The target was an AMIN domain-containing protein from Bdellovibrionota.

Target sequence: MMRLLFITLLMSLPVLAQNLMEERIWKVAPRKKSIFLDSGVFHHNSDLRNAAITSVRSSATPGQGYERVVIDFNSASIPKIYGHISPKDQKITVDFFGASIGTSQPQLKSSKNVKTIDFINVDGKSITMDLSMKGKASFDIFYLENPGRLVIDIR

Starting minibinder sequence: MVKKLVSVRVDGDRFYLEFEDGRTAEAEPEEGYDPEIMLKALKVRGYVPNELVDEGDKSILVFYNRKTDSNYLIKV

Predicted starting complex, target first:
């Protein structure tokens, strides 16, 4: 009886059960690497100061094995970003620094893996994007240029 | 090693941390990021300082959201 209570207590402390020092922290690659991760911190350094998010798109081709979400920018490259994949929340949060979005915020009309997408303007200087998943997922994240695009492949 | 935070403030390009035991530290996010904007973005989403996970040359600043019971991680 006491063993079940002790195990339940340990399982109810997910921060302690998760070894945060083993979290992956990586730079967003300038091309697809076909490495899918389910947790971690990703980032991209850029001097770009005024990038507008123009659209968000998704596609899933039969047999491809993943869904592709693309965040489009009006610039030649992507802005500085700091992102976090949270498996507990089934969510990716991305901060786009020196970025803006119009009053008509982009939406995904339907998606295989994405439940919701939300954009929050922070102090007129950055945009926070929350991408919430319908279930457990893993991600291959990279960027493209001319024009700037952040690509999130989901499987 | 995990140290509980009571506050985080920003001065220039650094976070200034105060712990429950009264000790303080300073930390800088990875290259080129603006800690003031990062802290504002977290505040808007309802995240508060929670702890620093520090093991020598690898440190993670952890913020906690009580409403969603979730963490956000900043490498410092």
């Amino acid at each position: 009886m006491m063993r079940l209570l002790f195990i339940t207590l340990l399982m109810s402390l997910p921060v302690l059960a998760q070894n945060l020092m083993e979290e992956r922290i990586w730079k967003v690659a300038p091309r697809k690497k076909s490495i899918f991760l389910d947790s971690g911190v990703f980032h991209h350094n850029s001097d770009l100061r005024n990038a507008a998010i123009t659209s968000v798109r998704s596609s899933a081709t039969p047999g491809q094995g993943y869904e592709r979400v693309v965040i489009d920018f009006n610039s030649a490259s992507i802005p500085k970003i700091y992102g976090h994949i949270s498996p507990k929340d089934q969510k990716i949060t991305v901060d786009f620094f020196g970025a803006s979005i119009g009053t008509s915020q982009p939406q995904l009309k339907s998606s295989k893996n994405v439940k919701t997408i939300d954009f929050i303007n922070v102090d007129g200087k950055s945009i926070t994007m929350d991408l919430s998943m319908k279930g457990k997922a893993s991600f291959d994240i990279f960027y493209l240029e001319n024009p700037g695009r952040l690509v999130i492949d989901i499987r | 090693m995990v140290k509980k935070l009571v506050s985080v403030r920003v001065d220039g390009d650094r976070f200034y941390l105060e712990f429950e035991d009264g000790r303080t530290a300073e930390a800088e996010p990875e290259e080129g990021y603006d800690p003031e904007i990062m802290l504002k973005a977290l505040k808007v989403r309802g995240y508060v300082p929670n702890e620093l996970v520090d093991e020598g040359d690898k440190s993670i600043l952890v913020f906690y959201n009580r409403k969603t019971d979730s963490n956000y991680l900043i490498k410092v």

All structures and effects on binding described here were computed predictions, not measurements.

The first variant carried R45Q/K58L. On the binder's helix, R45 had formed a salt bridge with target D95 and lain against T93 and T128, while K58, on a strand, had touched target M21 and hydrogen-bonded to its backbone. Versus the starting design, this variant was predicted to be a much weaker binder. It could not be placed reliably on the target. Losing the salt bridge or the lysine's hydrogen bond may have been responsible, and the starting design remained the working design.

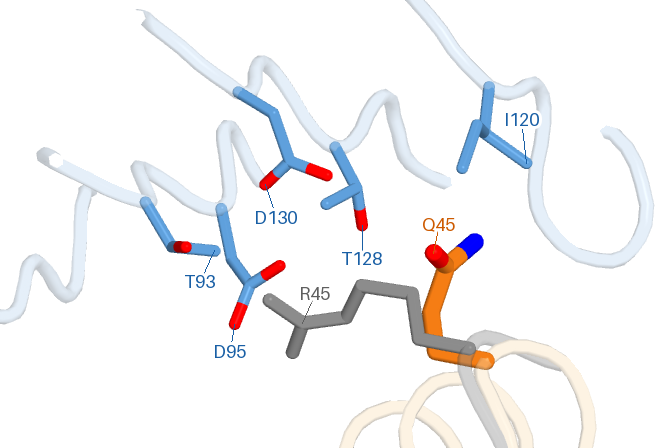
R45Q, with the variant laid onto the earlier pose near target T93, D95 and T128; the old side chain is gray, the new one orange and target residues blue. The close-ups each come from a single predicted structure, whose polar contacts are dashed; a bond that most other predictions lack is treated as absent in the text.

In E31D/M38F, binder loop residue E31 had only grazed target N45, and helix residue M38 had rested on target Y82 and F97. Following these edits, the binder was predicted to bind more strongly. D31 settled against N45 and made a backbone hydrogen bond to target K80, while F38 kept both of the methionine's partners. A phenyl ring plausibly suited that aromatic patch, although neither edit was tested alone. This variant became the working design.

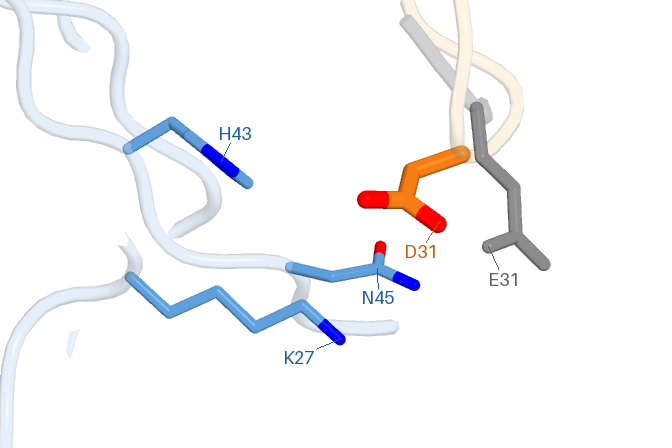
E31D beside target K27, H43 and N45.

Y72N replaced a tyrosine on the binder's last strand that had contacted target Y82 and H84 and hydrogen-bonded to D95. With this edit, the binder was expected to bind far less strongly. N72 only brushed target H84 and T93, and neighboring binder L73 lost its backbone hydrogen bond to H84. Asparagine was probably too short to reach D95 or replace the ring's surface. The edit was dropped.

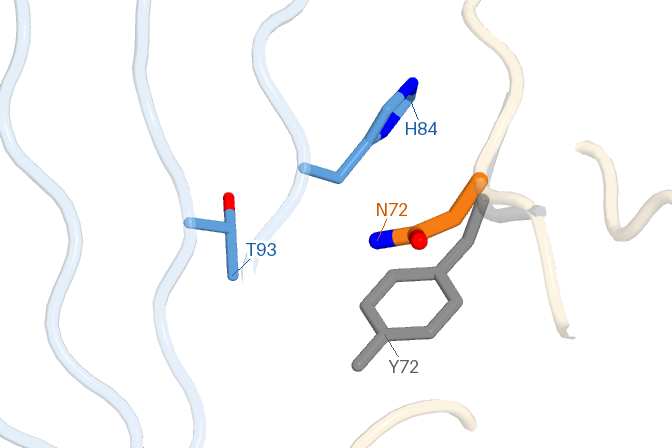
Y72N near target H84 and T93, with the old binder laid onto the new pose.

N50L altered a binder strand residue that had no persistent contact with the target. For this variant, predicted binding improved. L50 stayed off the interface too, although binder I37 gained a contact with target S126 and binder S70 lost its hydrogen bond to target D89. These shifts did not clearly explain the gain, which may have arisen within the binder's own fold. N50L was carried forward.

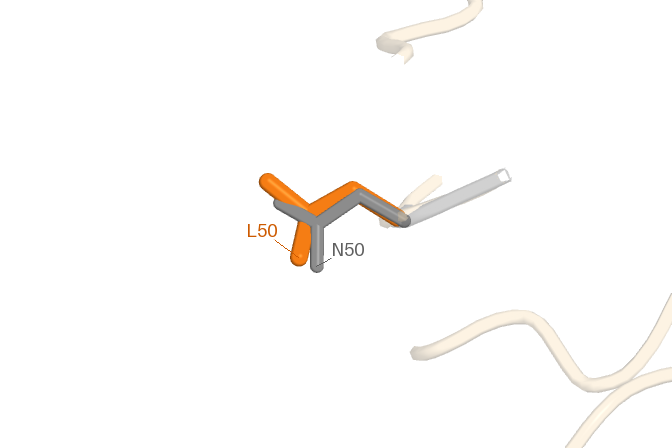
N50L, with the old binder laid onto the new pose and no target residue close enough to draw.

I37V shortened a binder helix residue that had leaned on target F97 and S126. Once it was made, the modelled interaction was about as strong as in the working design. V37 kept both contacts, suggesting that isoleucine's extra carbon contributed little. I37 was retained.

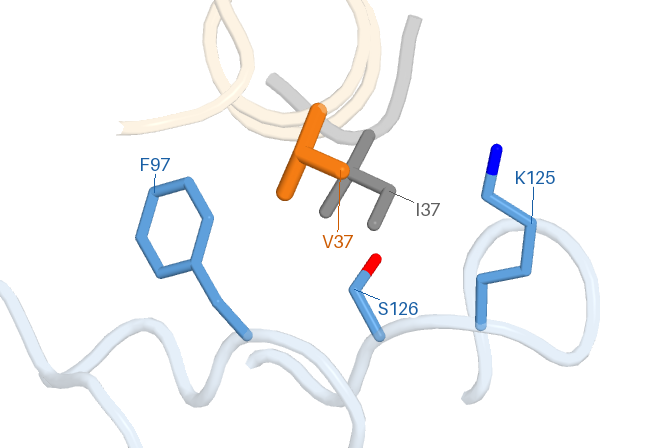
I37V beside target F97, K125 and S126.

L73F changed a binder strand residue that had touched target V41 and made a backbone hydrogen bond to H84. The edit was predicted to be roughly affinity-neutral. F73 preserved both interactions, so the site apparently had room for a ring without rewarding it. The working design kept L73.

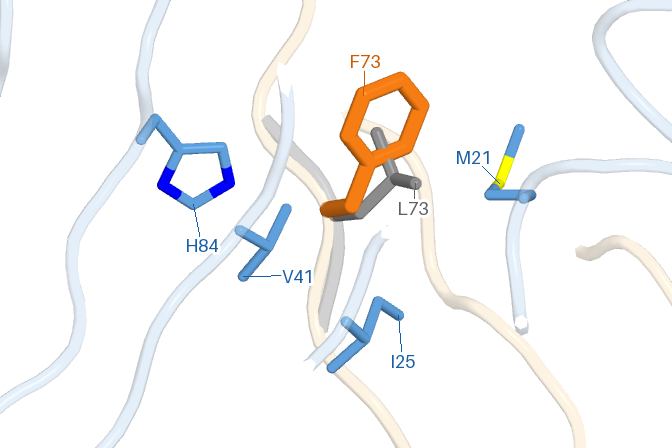
L73F among target M21, I25, V41 and H84.

F38S/I60V affected two hydrophobic sites: binder F38 had covered target Y82 and F97, and I60, on a strand, had met target M21 and I25. Versus the working design, this variant was computed to be a far weaker binder. No dependable bound arrangement emerged. A small polar serine seemed a poor partner for the aromatic patch, but the shorter valine could also have contributed. Neither edit was kept.

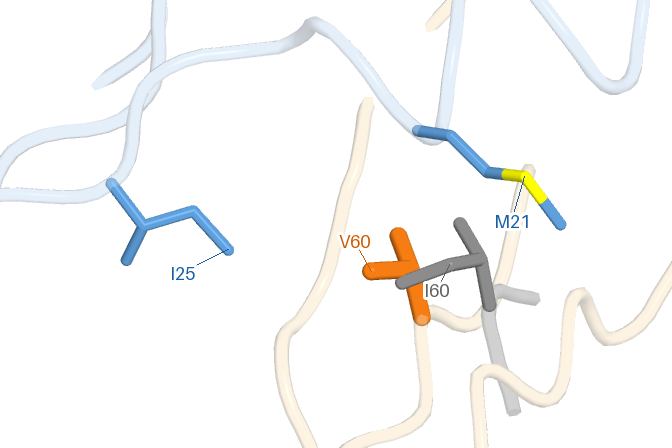
I60V beside target M21 and I25.

I74M replaced a residue on the binder's last strand that had made only marginal contact with target Y82. Following this edit, the binder was predicted to bind much more weakly. M74 was equally marginal against Y82. Elsewhere some hydrogen bonds appeared, but binder I37 and K40 lost contact with target S126 and V122, respectively. Isoleucine may have been supporting the binder's structure more than the interface itself, and it was retained.

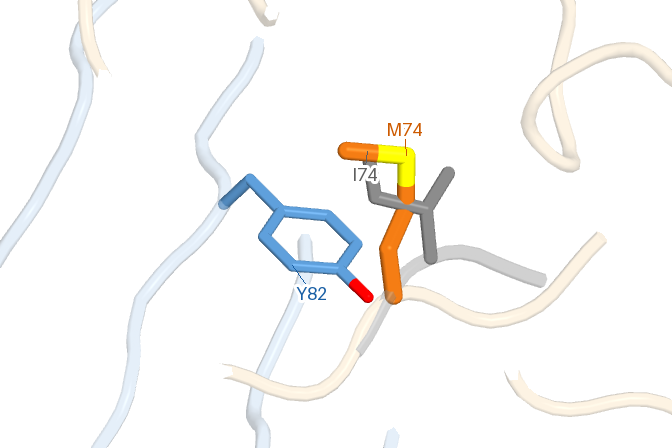
I74M next to target Y82.

Y72M returned to the binder tyrosine that had lain against target Y82 and H84 and hydrogen-bonded to D95. With methionine there, the binder was expected to bind far less strongly. The position of the binder on the target became uncertain. Together with Y72N, this suggested that neither a small polar group nor a flexible hydrophobic chain could replace the ring and its hydroxyl. Y72 stayed.

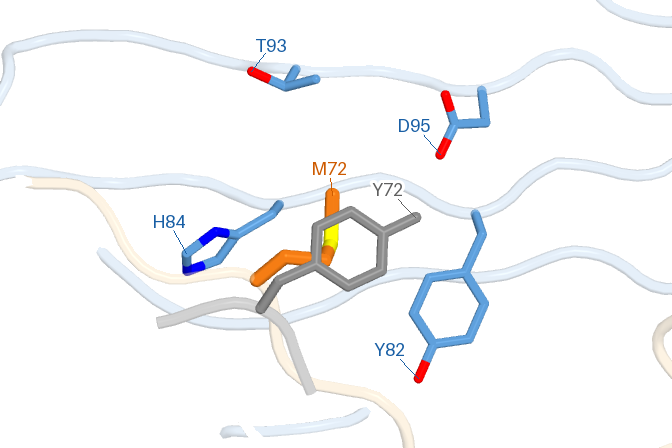
Y72M among target Y82, H84, T93 and D95.

In D31N/F38I, binder D31 had contacted target N45 and made a backbone hydrogen bond to K80, while F38 had sat on target Y82 and F97. For this variant, predicted binding deteriorated sharply. The complex had no well-defined arrangement. The loop had lost a negative charge and the helix had exchanged a flat ring for a branched side chain, either of which could have mattered. Both edits were discarded.

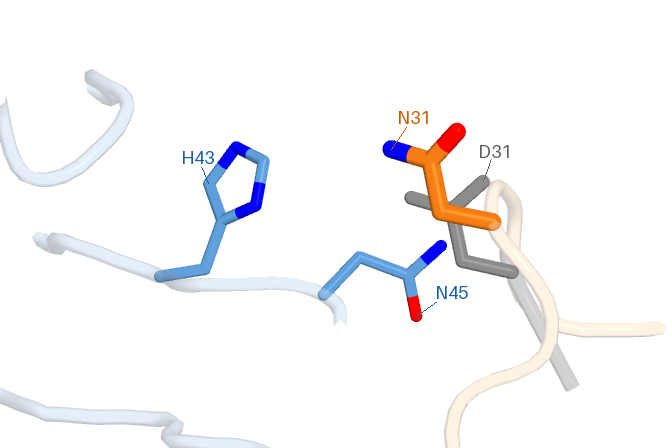
D31N near target H43 and N45.

I74L placed an isomer at the binder position where isoleucine had just reached target Y82. Once it was made, the modelled interaction was severely undermined. L74 made fuller contact with Y82, yet the binder's helix lost the same contacts with target S126 and V122 as with I74M. Both replacements lacked isoleucine's β-branch, which favors strands and may have helped position the helix against the binder's sheet. I74 was again retained.

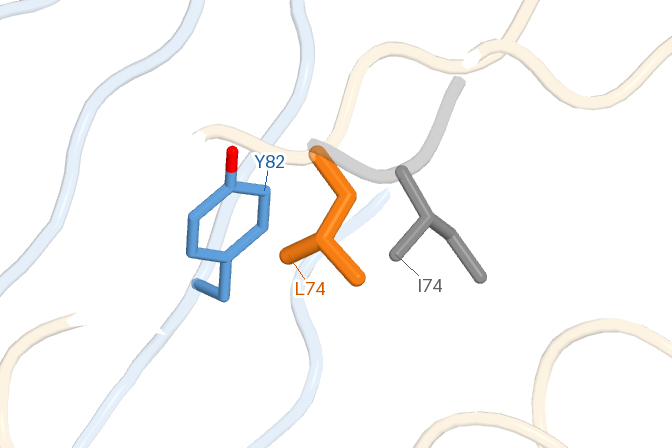
I74L next to target Y82.

D54E lengthened a binder strand residue that had no lasting target contact. It was predicted to be an affinity-enhancing change. E54 only skimmed target M21, but binder R45 gained hydrogen bonds to the backbone of target V94 and M129, and binder S70 regained its bond to target D89. The benefit was therefore probably indirect, perhaps a small change in how the binder was seated. D54E joined the working design.

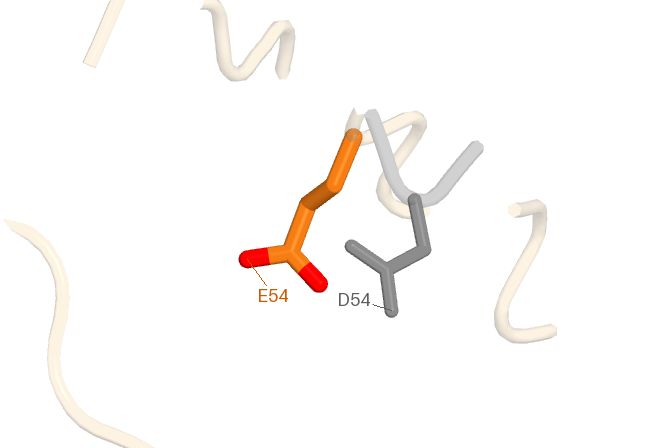
D54E, with no target residue close enough to draw.

K75P changed a residue near the end of the binder's last strand, whose backbone had hydrogen-bonded to target Y82. Versus the working design, this variant was predicted to be a much weaker binder. P75 touched target I25 and Y82, but the hydrogen bond was gone, as were the recently gained backbone bonds made by binder R45. Proline lacks an amide hydrogen and restricts the backbone, so it likely disrupted pairing with the target strand. The edit was rejected.

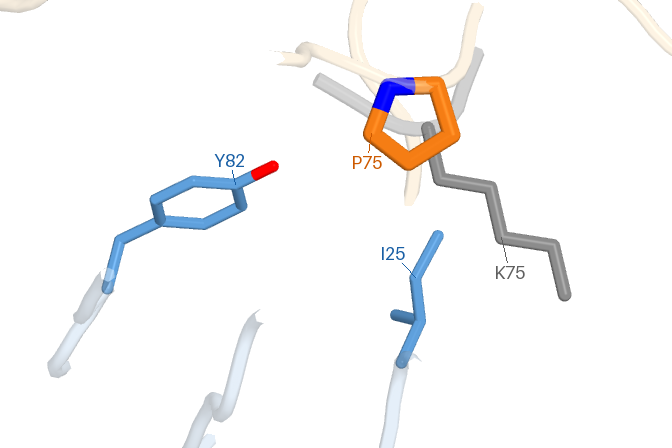
K75P beside target I25 and Y82.

I37T/A41F changed two binder helix residues: I37 had contacted target F97 and S126, whereas A41 had scarcely reached target D95, V122 and T128. Following these edits, the binder was computed to bind more strongly. T37 kept only the F97 contact, while F41 spread across target D95, F97, V122, S126, I127 and T128. Binder R45 also gained a hydrogen bond to target T128, though it lost the one to V94. The ring plausibly filled space that alanine had left empty, but its effect was not separated from that of I37T. Both edits were carried forward.

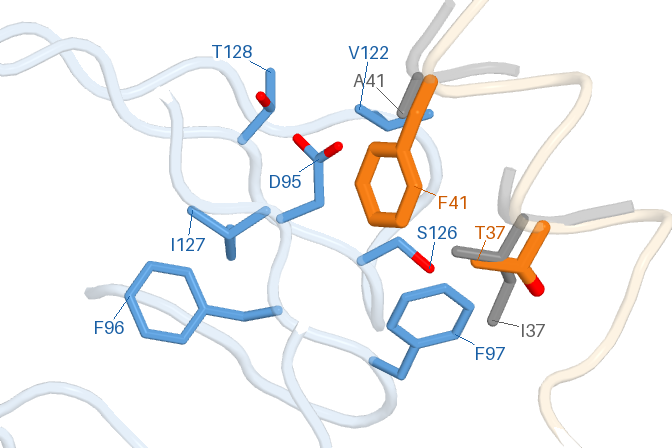
A41F and I37T with target D95, F97, V122, S126, I127 and T128.

In F38M/V62F, binder F38 had rested on target Y82 and F97, and V62, on a strand, had touched target L20. With these edits, the binder was expected to bind far less strongly. M38 kept both aromatic partners, but F62 made no stable target contact, and binder R45 lost its salt bridge with target D95. Methionine had been accommodated at position 38 in the starting design, so the bulk of F62 was a plausible cause, though reversing M38F may also have been costly. The working design was unchanged.

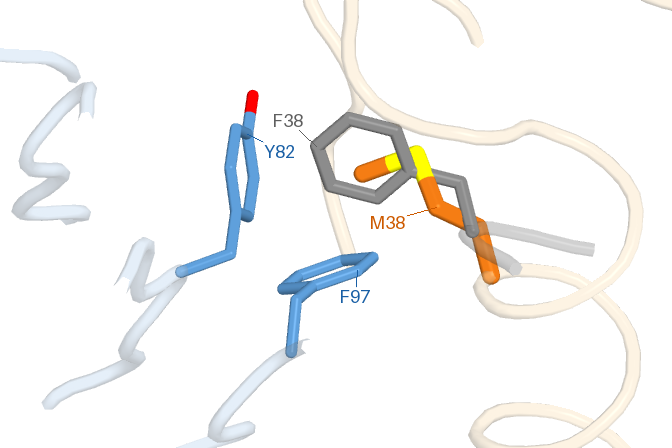
F38M against target Y82 and F97.

D31E restored the original residue in the binder's loop, where aspartate had lain against target N45. For this variant, predicted binding remained about the same. E31 formed a salt bridge with target K27 and hydrogen bonds with N45, while binder T68 lost contact with target D89. The added polar interactions brought no clear gain, perhaps because they competed with water, and either acid appeared acceptable. D31 was kept.

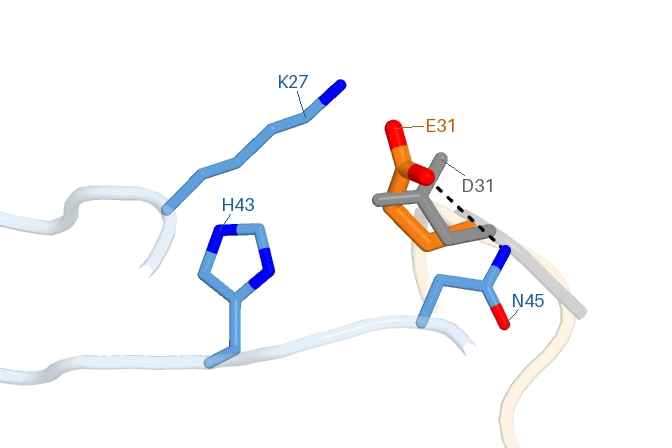
D31E beside target K27, H43 and N45.

The best design overall carried E31D/I37T/M38F/A41F/N50L/D54E. It was predicted to bind far better than the starting design, with a confidently modelled interface.

Final sequence: MVKKLVSVRVDGDRFYLEFEDGRTAEAEPEDGYDPETFLKFLKVRGYVPLELVEEGDKSILVFYNRKTDSNYLIKV

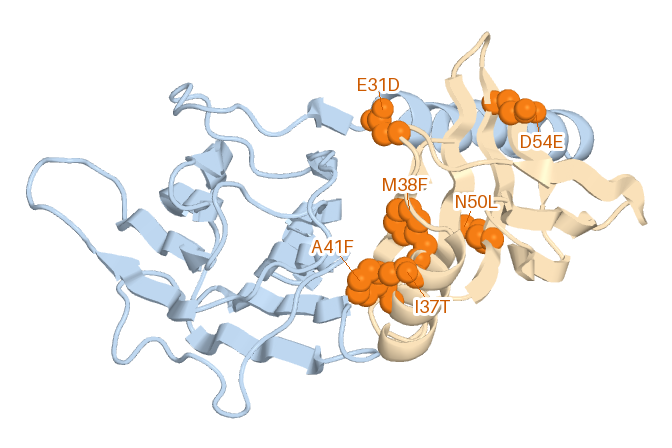
The final complex, with the target pale blue, the binder pale orange and side chains that differ from the start as orange spheres.

Overall, the predictions favored a binder that covered the target's sheet with large side chains and paired with it through the backbone. The clearest preference was for tyrosine at binder position 72, against target H84 and hydrogen-bonded to D95. On the helix, the best design placed F38 over target Y82 and F97, F41 between target F97, V122 and T128, and R45 in salt bridges with target D95 and D130, although these residues were only tested in paired edits. Binder Y33 also contacted the aromatic patch but was never varied. The last strand favored backbone hydrogen bonds from binder positions 73 and 75 to target H84 and Y82, with isoleucine between them at 74. Binder K58, I60 and V62 covered target L20, M21 and I25, while L50 and E54 seemed to help indirectly.

Binder position 31 accepted either acid, 37 a range of β-branched residues, and 73 either leucine or phenylalanine. The predictions argued against asparagine or methionine at 72, leucine or methionine at 74, and proline at 75. With less certainty about the edit responsible, they also disfavored serine or isoleucine at 38, loss of charge at 31, 45 or 58, a smaller residue at 60 and a bulky ring at 62.